Interviewer: The target is a DUF4926 domain-containing protein from Cyanophyceae, possibly just one domain of it: MNETIKLLDVVALTEDLPEVNLYRGQVGTIVEILAGGKAFEVEFCDPSGRTYESLGLQPEQFIVLYFAPVSRAYSSFQVNEPR

The starting design is a 69-residue minibinder: LKWYVRVLIRFGKRFLALSPSEVRKYSPSSLRDIIEKFEMAQVFVEEEDREDYLEVKRRVREVIEAHLQ

Structure prediction before any mutation:
Amino acid sequence: MNETIKLLDVVALTEDLPEVNLYRGQVGTIVEILAGGKAFEVEFCDPSGRTYESLGLQPEQFIVLYFAPVSRAYSSFQVNEPR
Amino acid sequence: LKWYVRVLIRFGKRFLALSPSEVRKYSPSSLRDIIEKFEMAQVFVEEEDREDYLEVKRRVREVIEAHLQ
């Protein structure tokens, strides 16, 4: 259910945007809701939290990522999987 | 995640610099979402960011609560 795209949601690009050096899979944070909820300002940050790009995106250009810790079930599988 | 905590601190500081008219552009649900994200991300806060994060969270909550009144 994507109708609840919210401020400060973590998102990933679903397409390349080479004119601004952004590519599919890059992760950003929604920092402003635009156009009455039809567009969103997304900031892209390095691992230290420093913003390197910010632009307006439409919902079709990203997916919302779940940001909560995933504890026991997934971690157990990762520990047991061969390389 | 340390990077997300730092994003929230930066966002909060910019939010605190907004004028009242700029804050009015946010819907009530968006303002509540901000508070929820700060509450959720507190579990990621490490010692070096804790004082700054808690101060920013407190001030952001105060501004939002005053606005929604």

Where do they meet?

Designer: On the target's strand residues L8, D9, V10, T29, V31, E43 and C45, and on nearby loops bearing K6, L7 and F67. The binder mainly presents its first and third helices. All the structures and binding changes here are computed, not measured.

Interviewer: The starting design is the current lead, and the first step is I34Y. In the binder's third helix, I34 rests against target L7 and L8. Is that a predicted gain or loss?

Designer: Seemingly a loss. Tyrosine keeps target L8 but gives up L7, which binder K37 now contacts. The bulky ring may fit less well than isoleucine.

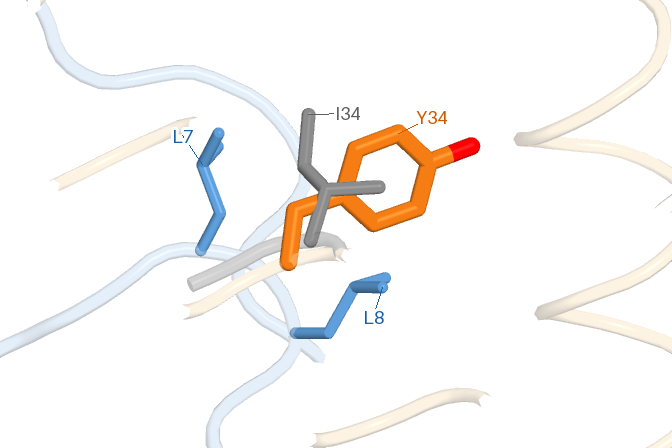
I34Y beside target L7 and L8, with the old side chain gray, the new one orange and target residues blue. Dashes in these pictures mark polar contacts in a single prediction; the discussion ignores those that don't recur across predictions.

Interviewer: Next is F11Y, in the first helix, where F11 lies on target L8 and V31. Where does it stand against the current lead?

Designer: About level, in the predictions. The ring keeps both contacts, and binder R6 settles against target S48. The added hydroxyl appears to be tolerated.

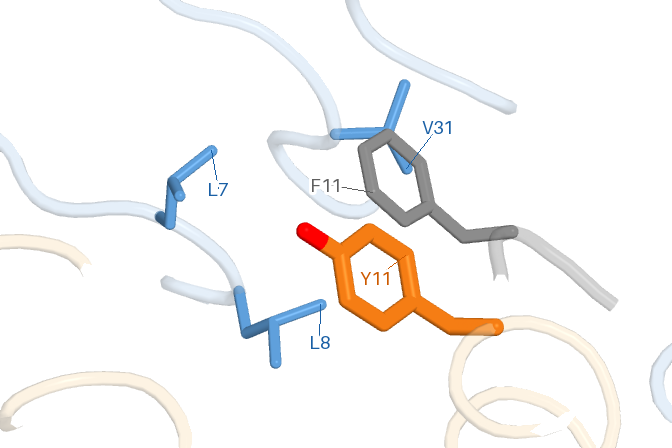
F11Y with target L7, L8 and V31.

Interviewer: Now F11L with D33W. Binder F11 covers target L8 and V31, while D33, in the third helix, touches target K6. True or false: the pair is expected to favor binding.

Designer: False; it is expected to disfavor binding heavily. Leucine loses target L8. Tryptophan keeps target K6 and adds packing and a backbone hydrogen bond at L7, but binder K37 stops packing against target D9. Either substitution could be responsible.

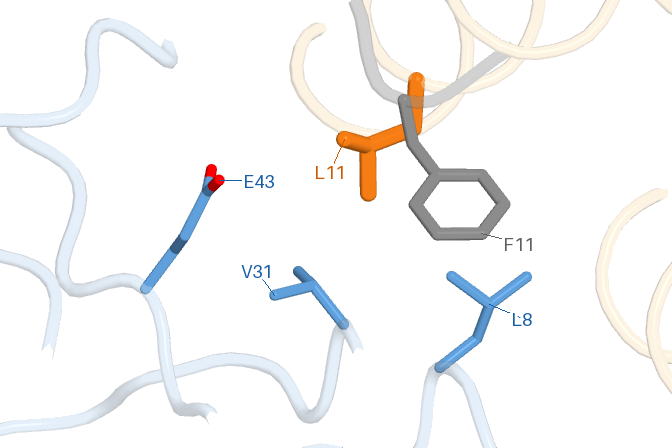
F11L with target L8, V31 and E43.

Interviewer: Take I34K with K37N. Binder I34 touches target L7 and L8; K37, a turn along, lies against target L8 and D9 and forms a salt bridge with D9. Tighter or looser?

Designer: Much looser, by prediction, with no reliable bound arrangement. Putting a charge against leucines and removing the aspartate's partner could both hurt, but their effects can't be separated here.

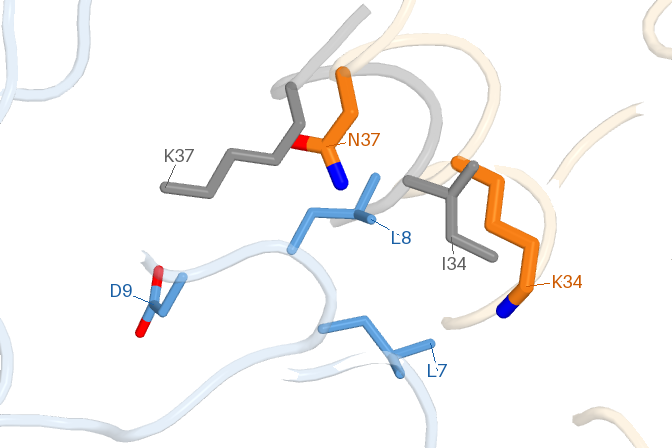
I34K and K37N with target L7, L8 and D9.

Interviewer: What about Y4K? In the first helix, Y4 hydrogen-bonds to the backbone of target L8 and leans on V10. Gain or loss?

Designer: A large predicted loss. The model can't place this binder with confidence, so any reason is tentative: lysine may not reproduce tyrosine's combination of a flat surface and a well-placed hydrogen bond donor.

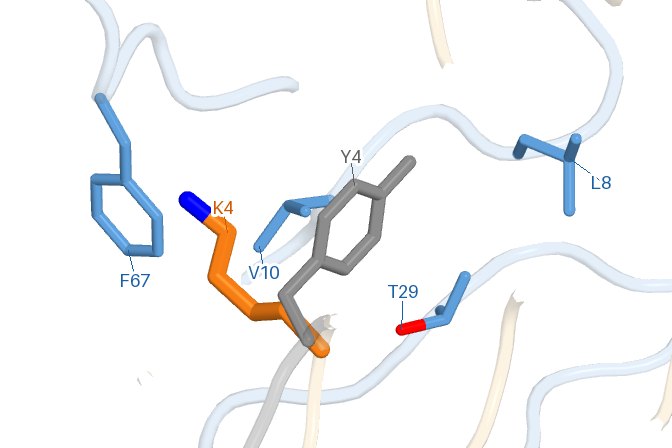
Y4K with target L8, V10, T29 and F67.

Interviewer: Then K37M alone, at the lysine that touches target L8 and pairs with D9. Where does that land?

Designer: Behind the current lead in modelled binding. Methionine still meets target L8 but loses D9 altogether. It resembles lysine's hydrocarbon stem without the charge, which suggests the salt bridge matters.

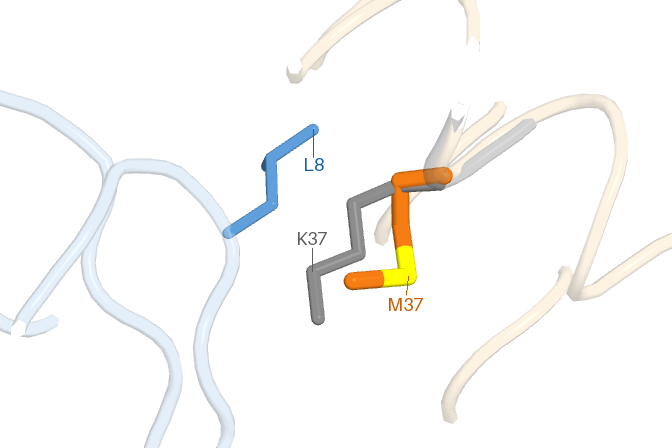
K37M beside target L8, with the old binder laid onto the new pose.

Interviewer: F11N replaces the ring that sits on target L8 and V31. True or false: binding should benefit.

Designer: False; it is predicted to suffer. Asparagine only grazes target L8, V31 and E43. It is probably too small and polar to cover this hydrophobic patch.

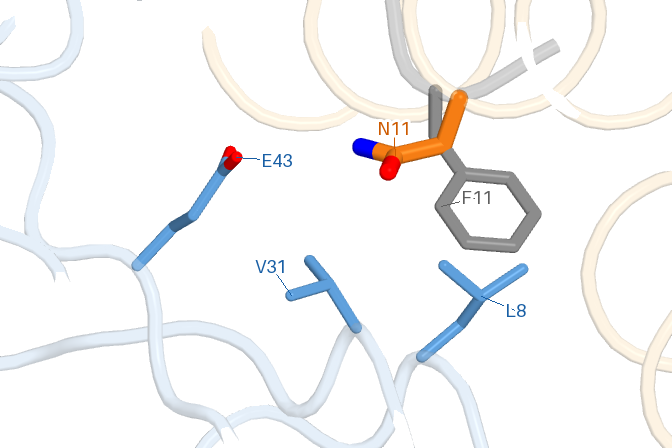
F11N with target L8, V31 and E43.

Interviewer: Y4R changes the tyrosine that bonds to target L8's backbone and contacts V10. Tighter or looser?

Designer: Neither, really, as computed. Arginine preserves both interactions. Its long reach and flat, hydrogen-donating end may imitate tyrosine in a way lysine can't, so positive charge alone doesn't explain the Y4K result.

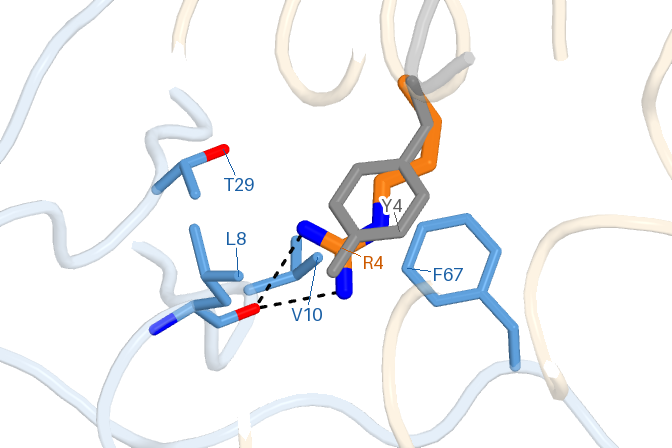
Y4R with target L8, V10, T29 and F67.

Interviewer: Consider Y4L with I34D. Binder Y4 engages target V10 and the L8 backbone, and I34 nestles against target L7 and L8. A gain or a loss?

Designer: Seemingly a severe loss, with no dependable predicted complex. Leucine's side chain can't hydrogen-bond, and aspartate brings a charge to a greasy surface. Either or both might be the cause.

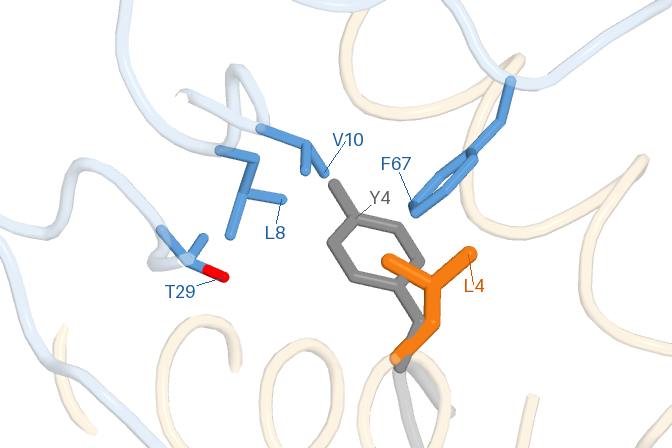
Y4L with target L8, V10, T29 and F67.

Interviewer: Now Y4N with M40Q. Binder Y4 has its hold on target L8 and V10; M40, in the third helix, has no consistent target contact. How does the pair compare?

Designer: It is predicted to trail the current lead. Asparagine only brushes target V10 and T29, and Q40 finds no stable partner. Binder R6 gains a hydrogen bond to target S48's backbone. Asparagine looks too short for tyrosine's job, though M40Q may contribute too.

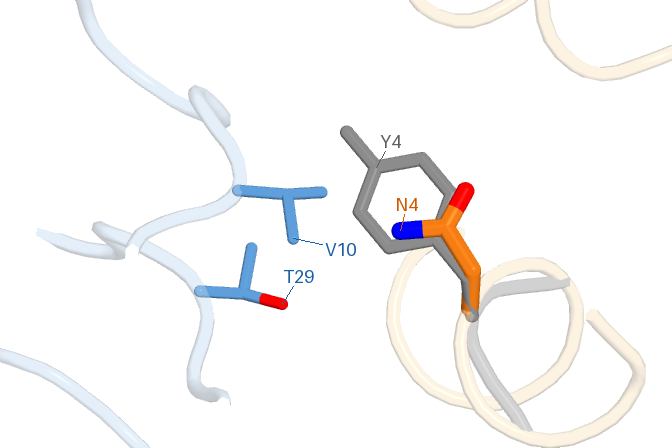
Y4N with target V10 and T29, with the old binder laid onto the new pose.

Interviewer: Y4I comes with R14K. Besides binder Y4's contacts with target L8 and V10, this involves R14, in the first helix, and its salt bridge to target E43. True or false: these favor binding.

Designer: False; the prediction is weaker binding. Isoleucine keeps target V10 without the backbone hydrogen bond, and lysine, though still positive, makes no lasting contact. Both losses plausibly count.

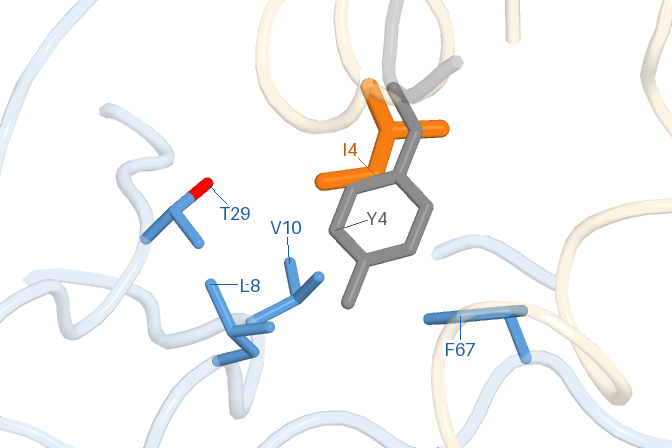
Y4I with target L8, V10, T29 and F67.

Interviewer: Next, Y4F with R6Y. Binder Y4 meets target V10 and the L8 backbone, while R6, on the same helix, skims target S48 and G49. Tighter or looser?

Designer: Looser, the model says. Phenylalanine contacts target V10 and F67, and the new tyrosine lies against target S48 and G49. But the bond to target L8 goes, as does binder K37's packing against target D9. The missing hydroxyl is a likely factor, though this pair doesn't isolate it.

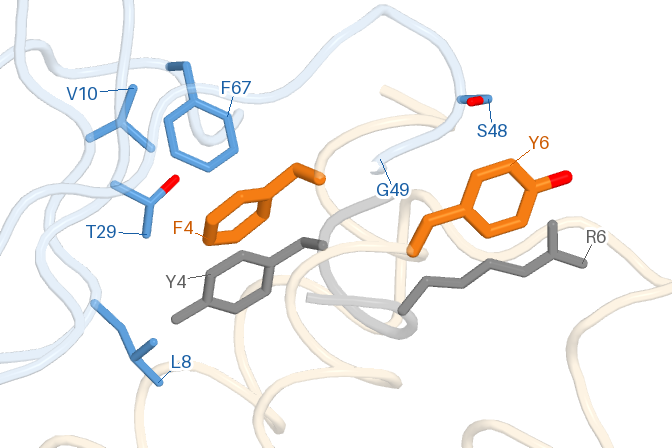
Y4F and R6Y with target L8, V10, S48, G49 and F67.

Interviewer: And F11L by itself, at the ring covering target L8 and V31? Gain or loss?

Designer: A predicted loss. Leucine holds only target V31, although binder R6 and V7 pick up target S48 and G49, respectively. Spanning the patch seems to take a ring. The drop is smaller than with D33W included, suggesting that the tryptophan adds harm in that pair.

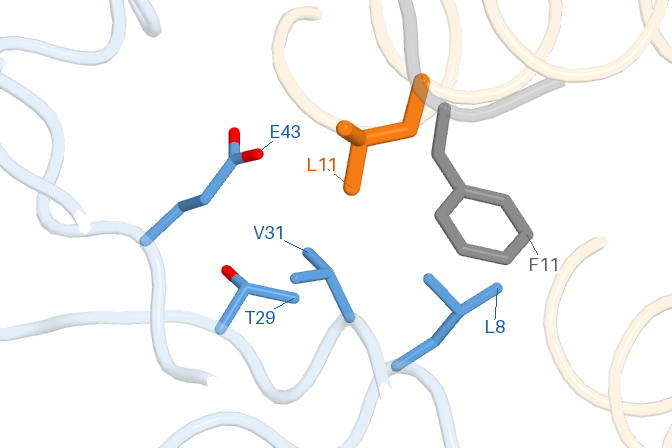
F11L with target L8, T29, V31 and E43.

Interviewer: A17S alters a first-helix alanine with no regular target contact. Where does it stand?

Designer: Ahead in predicted binding, so it becomes the current lead. Serine has no regular contact either. Binder R6 gains a hydrogen bond to target S48's backbone, but that also appears with Y4N and M40Q, so the contacts don't really explain the improvement.

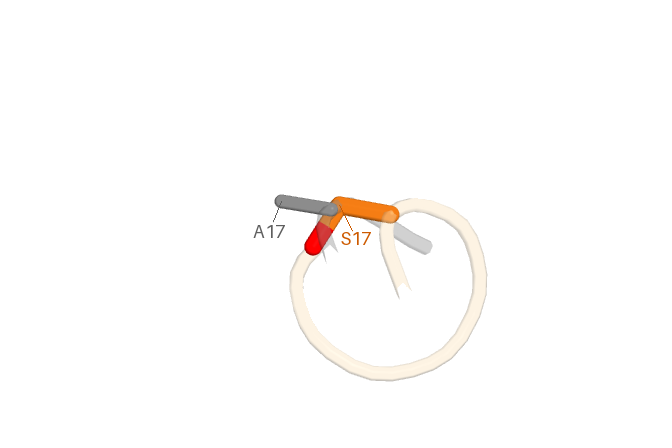
A17S, with no target residue close enough to be drawn.

Interviewer: With A17S in place, the next step is R14Y, at the arginine paired with target E43. True or false: this helps binding.

Designer: False; it is expected to hinder binding. Tyrosine finds no persistent contact, and a neutral ring can't form a salt bridge. Since lysine also fails to hold on, arginine's reach may matter along with its charge.

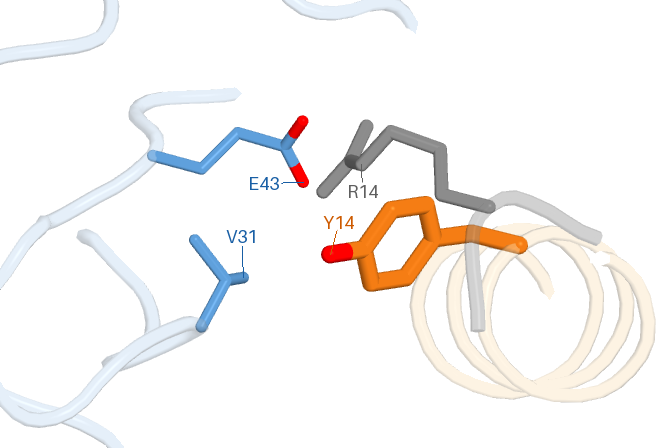
R14Y with target V31 and E43.

Interviewer: Now L8F with E62S. The binder's own L8, in the first helix, touches the target's L8. Binder E62, in the fourth helix, has no settled contact. Tighter or looser?

Designer: Tighter, as modelled, and both join A17S in the current lead. Phenylalanine stays on target L8, while S62 remains off the interface. Binder V7 loses target C45, and I34 loses target L8. The ring may cover that leucine better, but neither substitution can be credited alone.

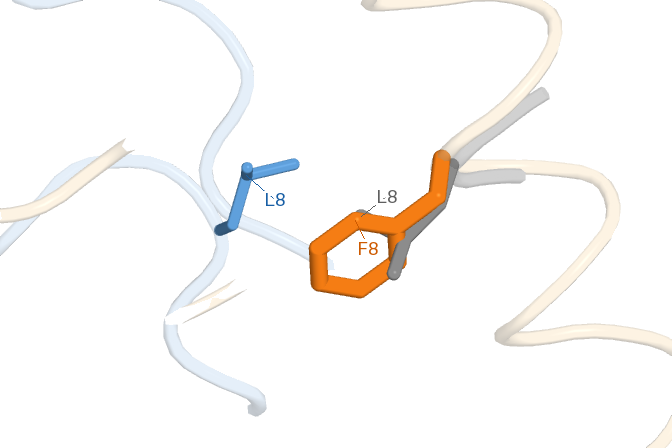
L8F beside target L8.

Interviewer: F8W then changes that phenylalanine resting on target L8. Is it a gain or a loss?

Designer: Seemingly a big loss in computed binding. Tryptophan contacts target L8, V10 and F67 and hydrogen-bonds to the L8 backbone. However, binder Y4 gives up its own bond there and shifts to target V27 and G28, while binder W3 loses target V10 and V27. The larger ring appears to displace useful neighbors.

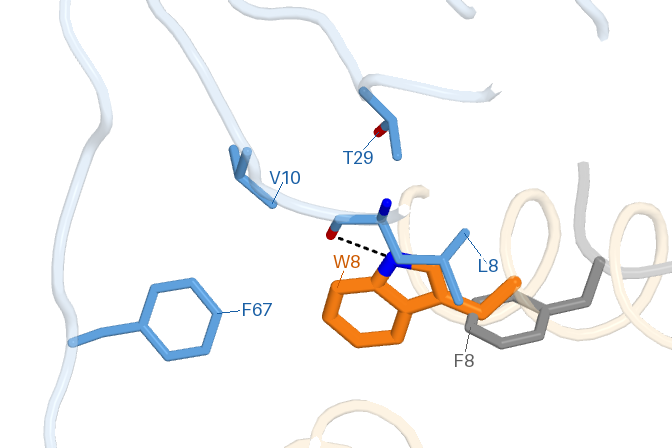
F8W with target L8, V10, T29 and F67.

Interviewer: S30N is in the third helix, where serine only just reaches target L7 and I33. How does it compare with the current lead?

Designer: It is predicted to come out ahead, and is carried forward. Asparagine's own contacts remain just as faint, but binder Y26, in a loop, now packs against target E32 and hydrogen-bonds to it. The benefit may be indirect, through the positioning of that loop.

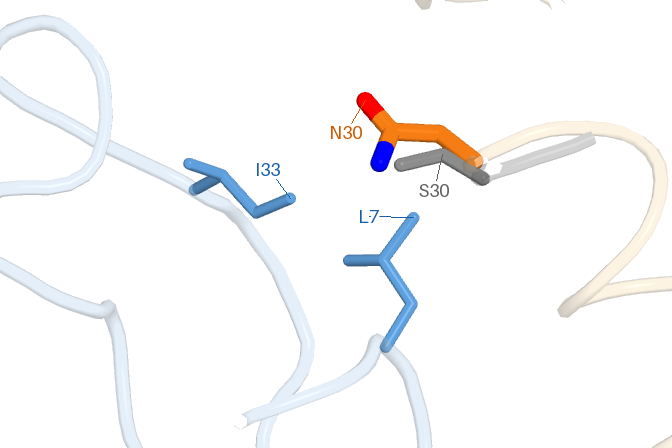
S30N with target L7 and I33.

Interviewer: Then V7L, in the first helix, where valine sits against target T29. True or false: it would favor binding.

Designer: False; in the model it disfavors binding. Leucine keeps target T29 and reaches C45, but binder Y26 no longer packs against target E32. The extra bulk may shift how the binder sits.

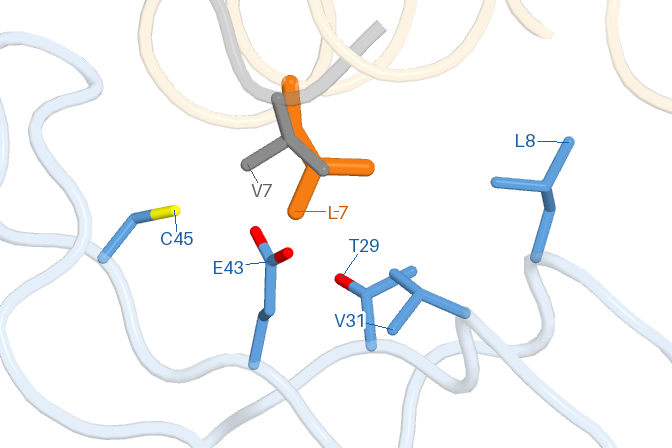
V7L with target L8, T29, V31, E43 and C45.

Interviewer: Which design is best overall?

Designer: The one carrying L8F, A17S, S30N and E62S. It is predicted to bind far better than the start, with a confidently modelled interface. Its sequence is: LKWYVRVFIRFGKRFLSLSPSEVRKYSPSNLRDIIEKFEMAQVFVEEEDREDYLEVKRRVRSVIEAHLQ

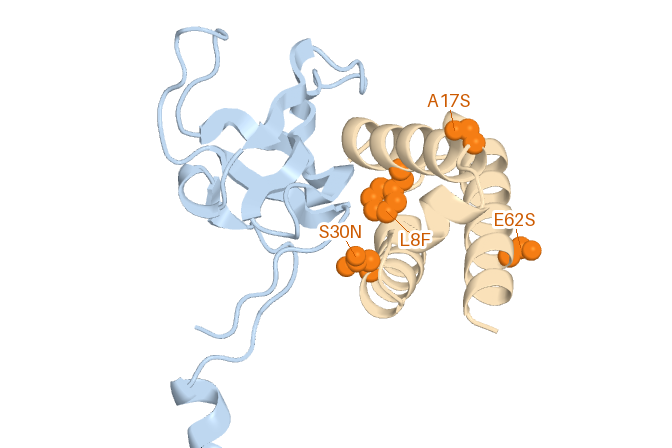
The whole final complex, with the target pale blue, the binder pale orange and side chains that differ from the start as orange spheres.

Interviewer: So what does this target want from a binder?

Designer: The predictions favor hydrophobic cover around target L8, which binder F8, F11 and F38 all touch in the final design. Position 11 prefers a ring, phenylalanine or tyrosine. Position 4 suits a long hydrogen bond donor, tyrosine or arginine, that reaches target L8's backbone while lying on V10. Alongside, binder W3 covers target V10, V27 and P47, and compact V7 and I34 fit target T29 and L7, respectively.

They also favor positive partners for the target's acidic residues. Binder K37 pairs with target D9. In the final model, binder R14 pairs with target E32, which binder Y26 also engages, while binder R10 takes over target E43. The gains accompanying S17 and N30 suggest that positions with little direct contact matter too.

The predictions argue against short or purely hydrophobic side chains at position 4, or lysine there, and against shrinking position 11 or removing the charge at 14 or 37. They also discourage extra bulk such as leucine at 7, tryptophan at 8 or tyrosine at 34, where existing contacts are lost even as new ones form.